# Reading a minibinder interface on an ArpU family regulator

A phenylalanine juts from a helix of the target, with an arginine, a histidine and a lysine for neighbours. This site belongs to the ArpU family phage packaging/lysis transcriptional regulator of Lactobacillus helveticus, and a 66-residue minibinder faces it with three helices. All structures here are computed, so every effect on binding is a prediction, not a measurement.

Target sequence: MNIYSDIDTKATAKNVDHFLRKQLPHIMLRCGRSITDLSSPKLSLAPVSTSMRTDRQETMIINAVELENVVQAVHNSILACSDISKIILMDIYIHQYTVDRTLMDLPYERSQYFHKLKPKSLVEFADYYDYWQSKCKVNEEDKLDLHIYKD

Starting binder: SMKEFYKAQGYGTIDDIDASFSKIFNELYDDYKNTSSKSDKEFYIWLMNDVIEAWNDTKRIFRELQ

A model of the two together, with the target as the first chain:
């Protein structure tokens, strides 16, 4: 991808919010994990599969193993963000705090949060997620470019 | 604590919370009106919805602390 591509940063922020709020919890569930697993500085070892029924169970286990690379890429991407962005991403999407509870962790006011800091944190995540998907060897079929481009 | 945070913010009543959040909502509504881009309008609508959610959460928590 050309790094000079015309990214729509506002649309990108909205898209990342959707990914983190709607898609990530399903990914975590399919891996047998709680969303709060992402609050730790190191991810625990992947859940050990238990004995289950036949072919359908095996497909679910294989899918969970392959999705662990996505979970690792998400975790690494959050931790790579700047300090303010990391606080916002962790508090809002992982801890599921309210905005005012999150503001207790920040030296910024509510207006700055909505107008600047939250959208910025979401775009930062998208930028790092491009890198970490490759580093964590996310399968091509599971890769997702979170950037939205201008016409 | 949340109670101390609200006190530091000057929130003595629900009306104080409404004044603070409505100001932010109106700023975003002005931005929405002043852009012609469909994508930017959707972004500001998204932020306004986010503000409404935070507004309701704050009022709920404030009432619980009384």
């Amino acid at each position: 991808m050309n790094i000079y591509s015309d990214i729509d940063t506002k649309a990108t922020a909205k898209n990342v919010d959707h990914f983190l709020r709607k898609q990530l919890p399903h990914i975590m569930l399919r891996c047998g994990r709680s969303i709060t697993d992402l609050s730790s500085p190191k991810l625990s070892l992947a859940p050990v599969s238990t004995s289950m029924r036949t072919d359908r169970q095996e497909t679910m286990i294989i899918n969970a193993v392959e999705l662990e690379n996505v979970v690792q890429a998400v975790h690494n991407s959050i931790l790579a963000c700047s300090d303010i962005s990391k606080i916002i991403l962790m508090d809002i999407y992982i801890h599921q705090y309210t905005v005012d509870r999150t503001l207790m962790d920040l030296p910024y006011e509510r207006s700055q949060y909505f107008h600047k800091l939250k959208p910025k944190s979401l775009v930062e995540f998208a930028d790092y997620y491009d890198y970490w998907q490759s580093k964590c060897k996310v399968n091509e079929e599971d890769k997702l470019d979170l950037h939205i481009y201008k016409d | 604590s949340m109670k101390e945070f609200y006190k530091a913010q000057g929130y003595g009543t629900i009306d104080d919370i409404d004044a603070s959040f409505s100001k932010i909502f109106n700023e975003l509504y002005d931005d929405y009106k002043n852009t012609s881009s469909k994508s930017d309008k959707e972004f500001y609508i998204w932020l306004m919805n986010d503000v409404i959610e935070a507004w309701n959460d704050t009022k709920r928590i404030f009432r619980e602390l009384q």

The phenylalanine is the target's F114. Binder helix 1 lies against the target's D100 and M104, helix 2 meets its R110 and H115, and helix 3 runs from its K10 past F114 to T98. Each mutant is made from, and compared with, the baseline, meaning the best design so far.

## 1. M2V+V51K

The prediction for M2V+V51K is a large impairment. The binder's M2, in helix 1, rests against the target's D100, R101 and M104, while its V51, in helix 3, covers F114. The mutant cannot be placed reliably. Shortening methionine or burying a lysine charge could each be responsible.

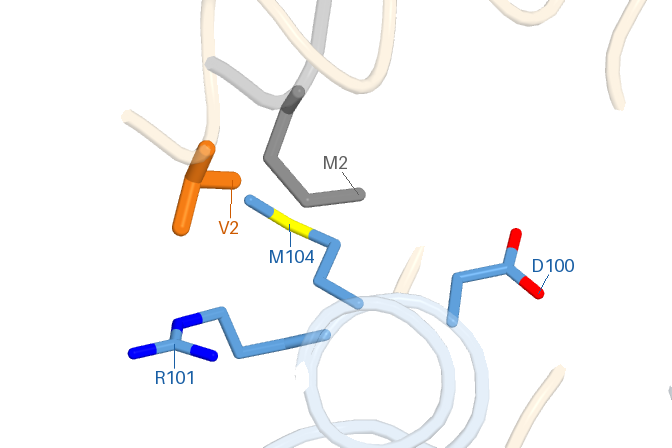
M2V, with the old side chain gray, the new one orange and target residues D100, R101 and M104 blue. In every panel, a dashed line is a polar contact in that particular model; the text goes by what most predictions agree on, which may be fewer bonds.

## 2. T35S+F43K

There is reason to expect that T35S+F43K makes binding much weaker. The binder's loop residue T35 has no steady contact, whereas F43, in helix 3, leans on the target's K10 and P119. No convincing complex emerges. Putting a positive charge beside K10 in place of a ring is the likelier cause, though it is not tested alone.

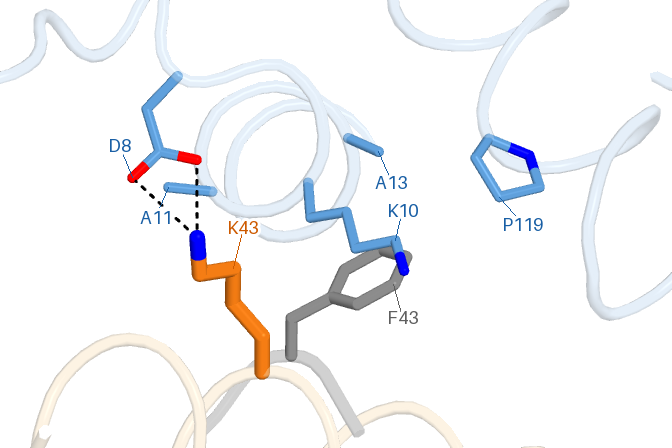
F43K among target residues D8, K10, A11, A13 and P119.

## 3. Y11E+V51W

The short version for Y11E+V51W: much worse predicted binding. Binder loop position 11 trades a hydrogen bond and packing with the target's R110 for a salt bridge. Tryptophan at 51 reaches R110 as well as F114, but the binder's I24 loses R110 and S111, and its Y6 loses D100. Despite gains elsewhere, the larger ring may crowd its neighbours.

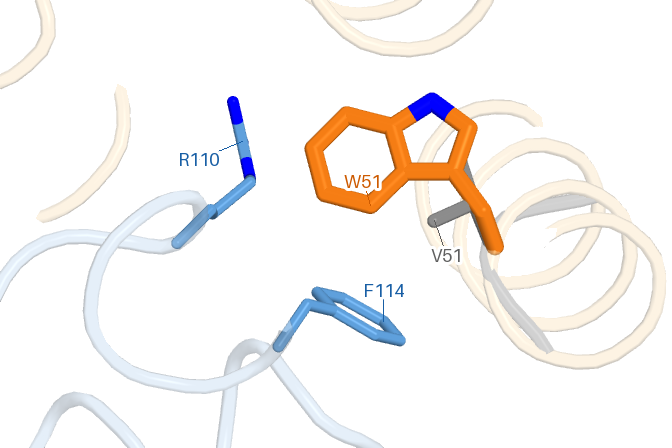
V51W beside target residues R110 and F114.

## 4. W46F+D50W

Against the baseline, W46F+D50W shows a large loss of computed affinity. In binder helix 3, W46 lies across the target's A13, K14, D17 and L122 and hydrogen-bonds to D17, while D50 touches F114 and pairs with K118. The mutant has no dependable pose. Phenylalanine cannot donate that hydrogen bond, and tryptophan may be too big for position 50.

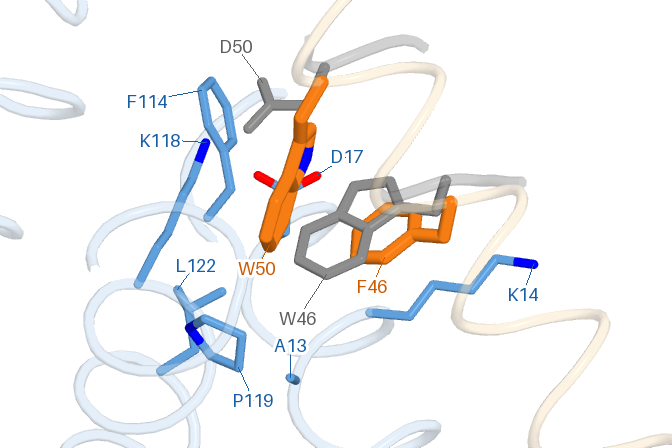
W46F+D50W with target residues including D17, F114, K118 and L122.

## 5. Y44S

For Y44S, the predicted verdict is an impaired binder. Y44, in binder helix 3, only grazes the target's K10, and serine makes no lasting contact. The binder's W46 also slips off the target's A13, suggesting that the tyrosine helps position the helix.

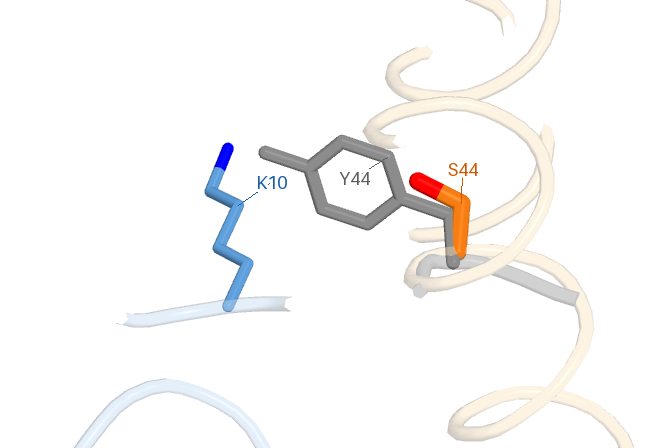
Y44S near target residue K10.

## 6. F5E+I24R

Introducing F5E+I24R severely impairs modelled binding. The binder's F5, in helix 1, covers the target's D100 and M104, and its I24, in helix 2, sits against R110 and S111. The mutant's placement is uncertain, but both substitutions would bring like charges together: glutamate by D100, arginine by R110.

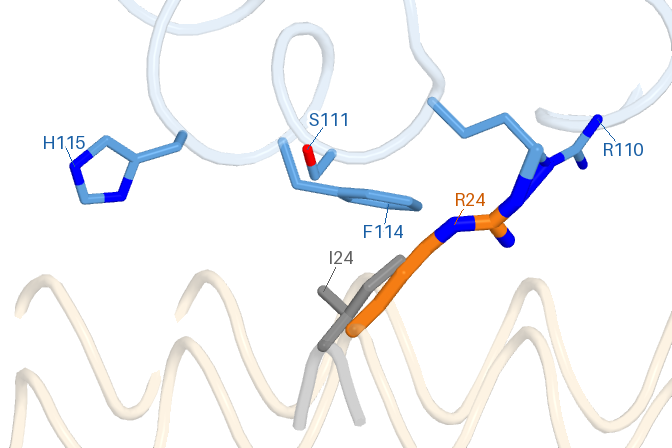
I24R with target residues R110, S111, F114 and H115.

## 7. E27K+L47E

For E27K+L47E, the forecast is a severe impairment. Lysine at 27, in binder helix 2, gives up a hydrogen bond to the target's H115. Glutamate at 47, in helix 3, skims the target's F114 and P119 as leucine does, and also H115. A carboxylate is probably costly in such nonpolar surroundings.

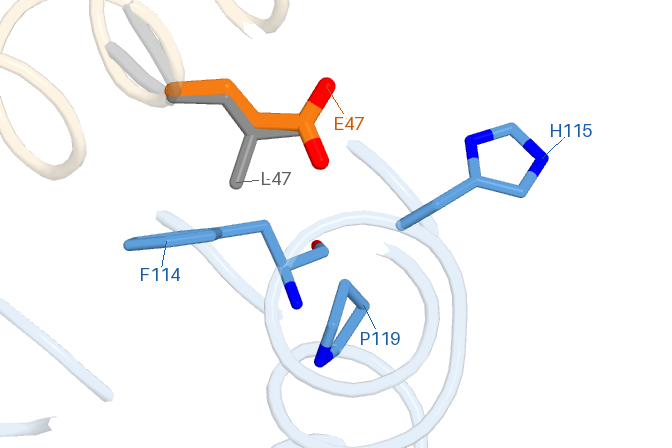
L47E near target residues F114, H115 and P119.

## 8. F5N

F5N is expected to make binding much weaker. Asparagine keeps the target's M104 but loses D100, and a new hydrogen bond from the binder's Q9 to the target's R110 does not compensate. This lone substitution isolates position 5, which appears to need a broad nonpolar surface.

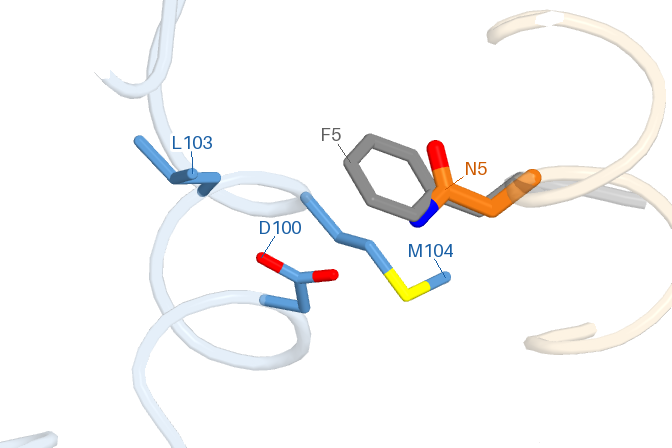
F5N with target residues D100, L103 and M104.

## 9. M2R+L47V

In short, M2R+L47V means worse predicted binding. Arginine merely brushes the target's T98, R101 and M104, perhaps repelled by R101, whereas methionine packs closely. Valine at 47 settles onto the target's F114, but the binder's E27 loses its hydrogen bond to H115.

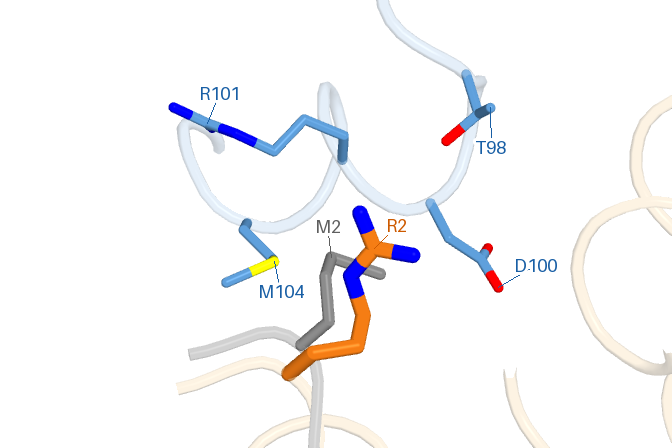
M2R with target residues T98, D100, R101 and M104.

## 10. F5A+F21Y

Compared with the baseline, F5A+F21Y loses modelled affinity. Tyrosine at 21, in binder helix 2, stays against the target's R110, reaches F114 and adds hydrogen bonds to D100 and R110. However, alanine at 5 lets go of D100, and the binder's M2 loses D100 and R101. The loosening of helix 1 may outweigh the gains.

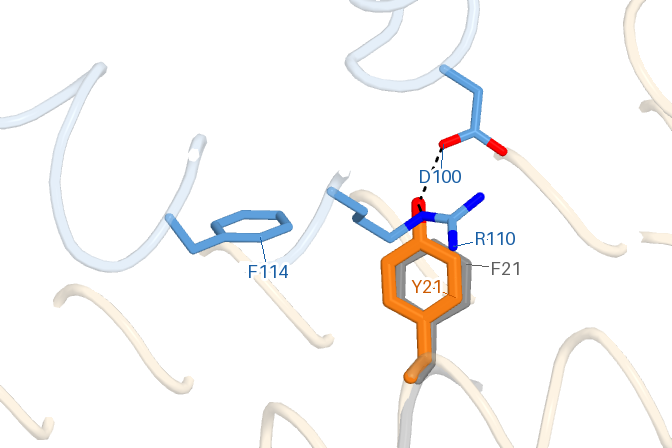
F21Y with target residues D100, R110 and F114.

## 11. S20N+D50P

The computed verdict on S20N+D50P is a badly impaired binder. S20, in binder helix 2, hydrogen-bonds to the target's R110, and D50 forms the salt bridge to K118. No reliable pose results. Proline lacks the backbone hydrogen that a helix needs, so it plausibly disrupts helix 3.

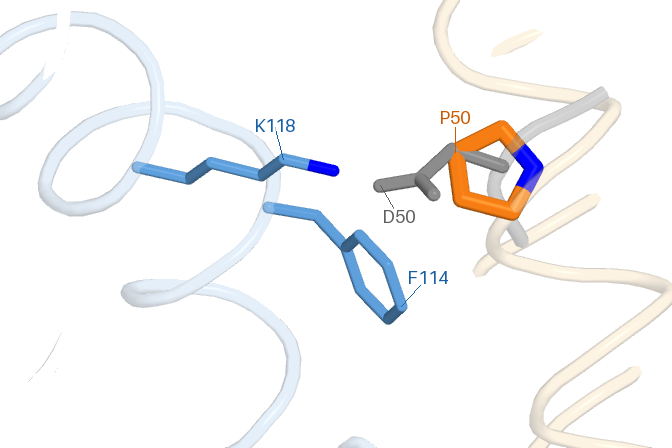
D50P beside target residues F114 and K118.

## 12. F43Y+D50A

In this binder, F43Y+D50A improves predicted binding. Tyrosine preserves the ring's contacts with the target's K10 and P119. Alanine forfeits the K118 salt bridge yet stays on F114, which the binder's I24 now also reaches. A small, helix-favoring residue may suit that aromatic neighbour better than a charge, though neither substitution is isolated. Both enter the baseline.

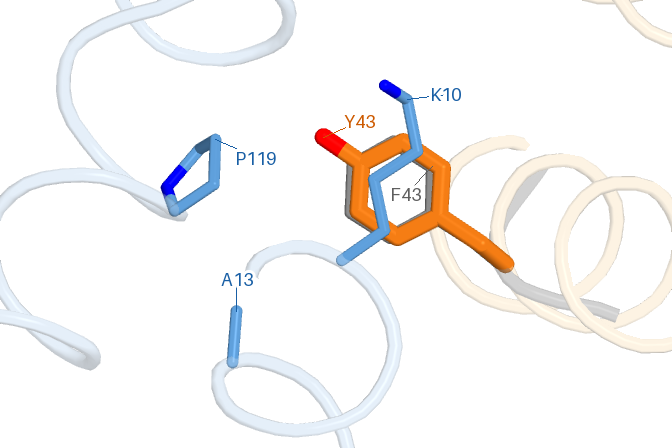
F43Y with target residues K10, A13 and P119.

## 13. Y6R+D40Q

The outlook for Y6R+D40Q is a large predicted impairment. Y6, in binder helix 1, rests on the target's D100, and D40, in helix 3, sits near the like-charged target residue D8. Both substitutions look electrostatically sensible, yet the mutant finds no trustworthy pose. Losing the tyrosine ring may matter, but the contacts do not settle it.

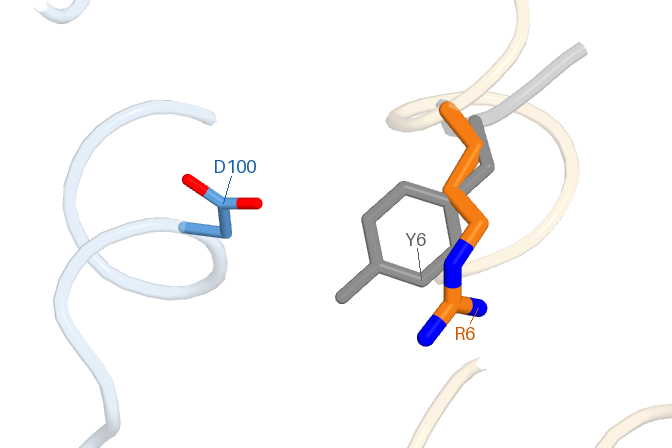
Y6R, laid onto the earlier design's pose, beside target residue D100.

## 14. L47F

We can expect L47F to weaken binding greatly. Leucine lightly touches the target's F114 and K118, while phenylalanine presses on F114 and H115. Meanwhile, binder residues Y43, W46 and A50 lose the target's P119, A13 and F114, respectively. The ring seems to wedge helix 3 away.

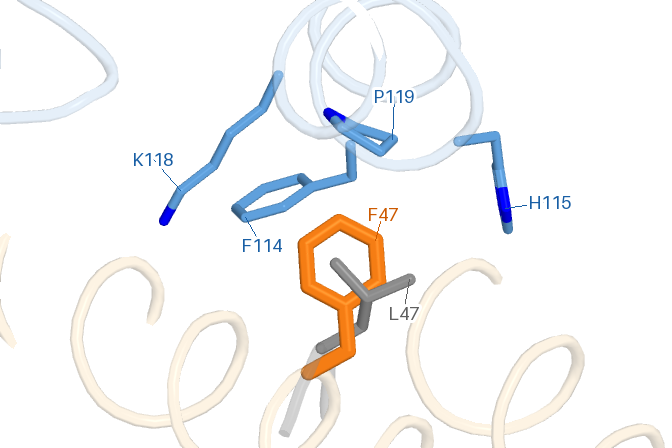
L47F among target residues F114, H115, K118 and P119.

## 15. Y6H+W46D

Put briefly, Y6H+W46D gives much worse modelled binding. Histidine shrinks the ring that meets the target's D100. Aspartate removes tryptophan's broad packing and would aim a negative charge at the target's D17, a likely source of repulsion. No bound arrangement is predicted with confidence.

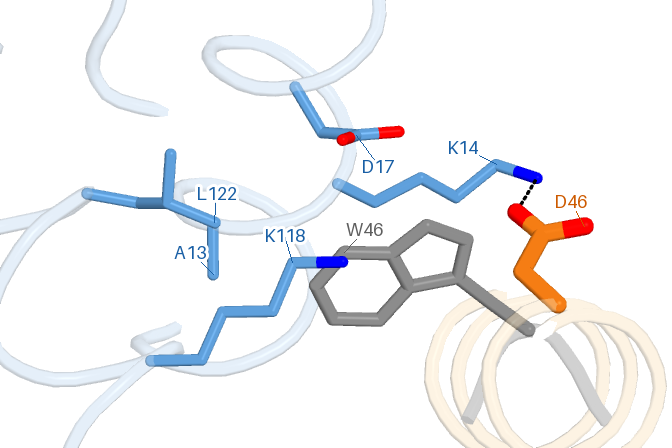
W46D with target residues A13, K14, D17, K118 and L122.

## 16. T58S

Relative to the baseline, T58S shows a gain in predicted affinity. At this position in binder helix 3, threonine and serine both hydrogen-bond to the target's D100. Only a methyl group goes, and the contacts do not explain the gain. S58 is carried forward.

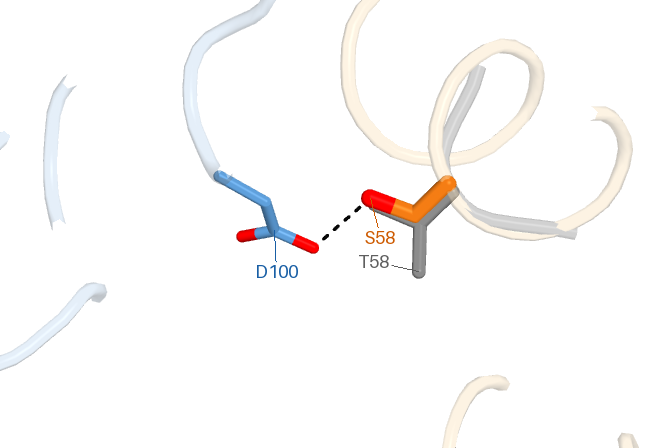
T58S beside target residue D100.

## 17. F21H+L28F

For F21H+L28F, the computed verdict is an improved binder. In binder helix 2, histidine keeps a ring against the target's R110 and adds a hydrogen bond, while phenylalanine extends position 28 from H115 onto F114. The binder's S20 loses its bond to R110, Y11 its packing there, and Y43 its contact with P119. Either new ring may repay those losses, and both join the baseline.

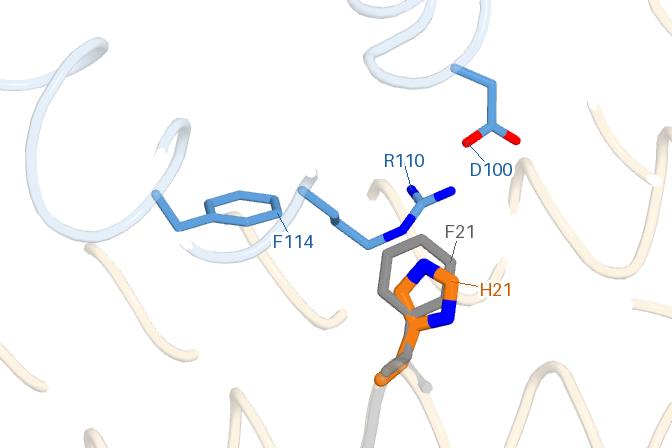
F21H with target residues D100, R110 and F114.

## 18. F5V+E27D

Once introduced, F5V+E27D impairs predicted binding. Valine keeps the target's D100 and M104 but misses L103, which F5 now reaches, and the binder's M2 loses its packing altogether. The shorter aspartate still touches the target's H115 without hydrogen-bonding to it. Although the binder's Q9 gains a bond to R110, both replacements may simply lack reach.

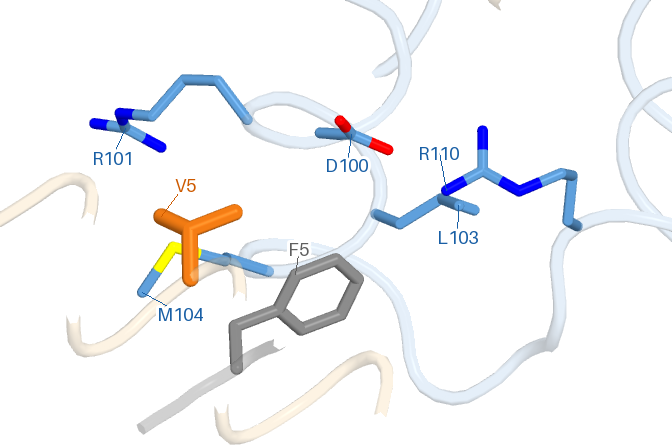
F5V with target residues D100, R101, L103, M104 and R110.

## What this target wants

The best design is mutant 17, which carries F21H+L28F+F43Y+D50A+T58S. It has a confidently modelled interface and is predicted to bind far better than the starting binder.

Final binder: SMKEFYKAQGYGTIDDIDASHSKIFNEFYDDYKNTSSKSDKEYYIWLMNAVIEAWNDSKRIFRELQ

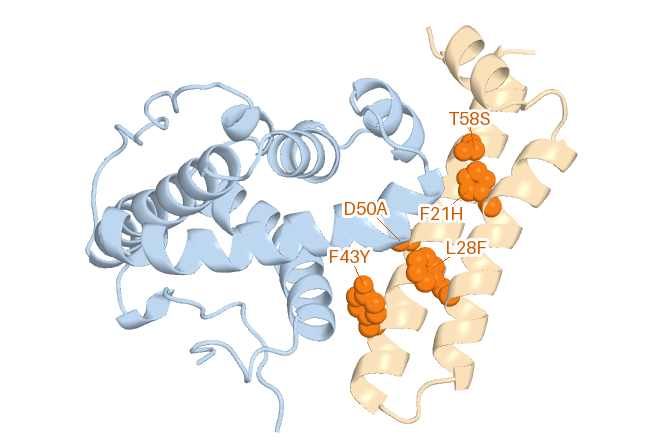
The final complex, with the target pale blue, the binder pale orange and side chains that differ from the start as orange spheres.

The predictions favor a snug nonpolar rim around the target's F114, built from binder residues I24, F28, A50, V51 and A54, with leucine retained at 47. They favor large residues in helix 1, most clearly F5 and probably M2 and Y6, over the target's D100 to M104 patch. In helix 3, they favor aromatic rings at 43 and 44 and tryptophan at 46, which both packs broadly and bonds to the target's D17. The preferred polar partners are the binder's Y11 and H21 for R110, E27 for H115, and S58 for D100. Many of these preferences come from paired substitutions and remain tentative.

The predictions argue against shrinking position 5, adding bulk or charge at 47 or 51, introducing charges beside like charges on the target, and putting proline within helix 3.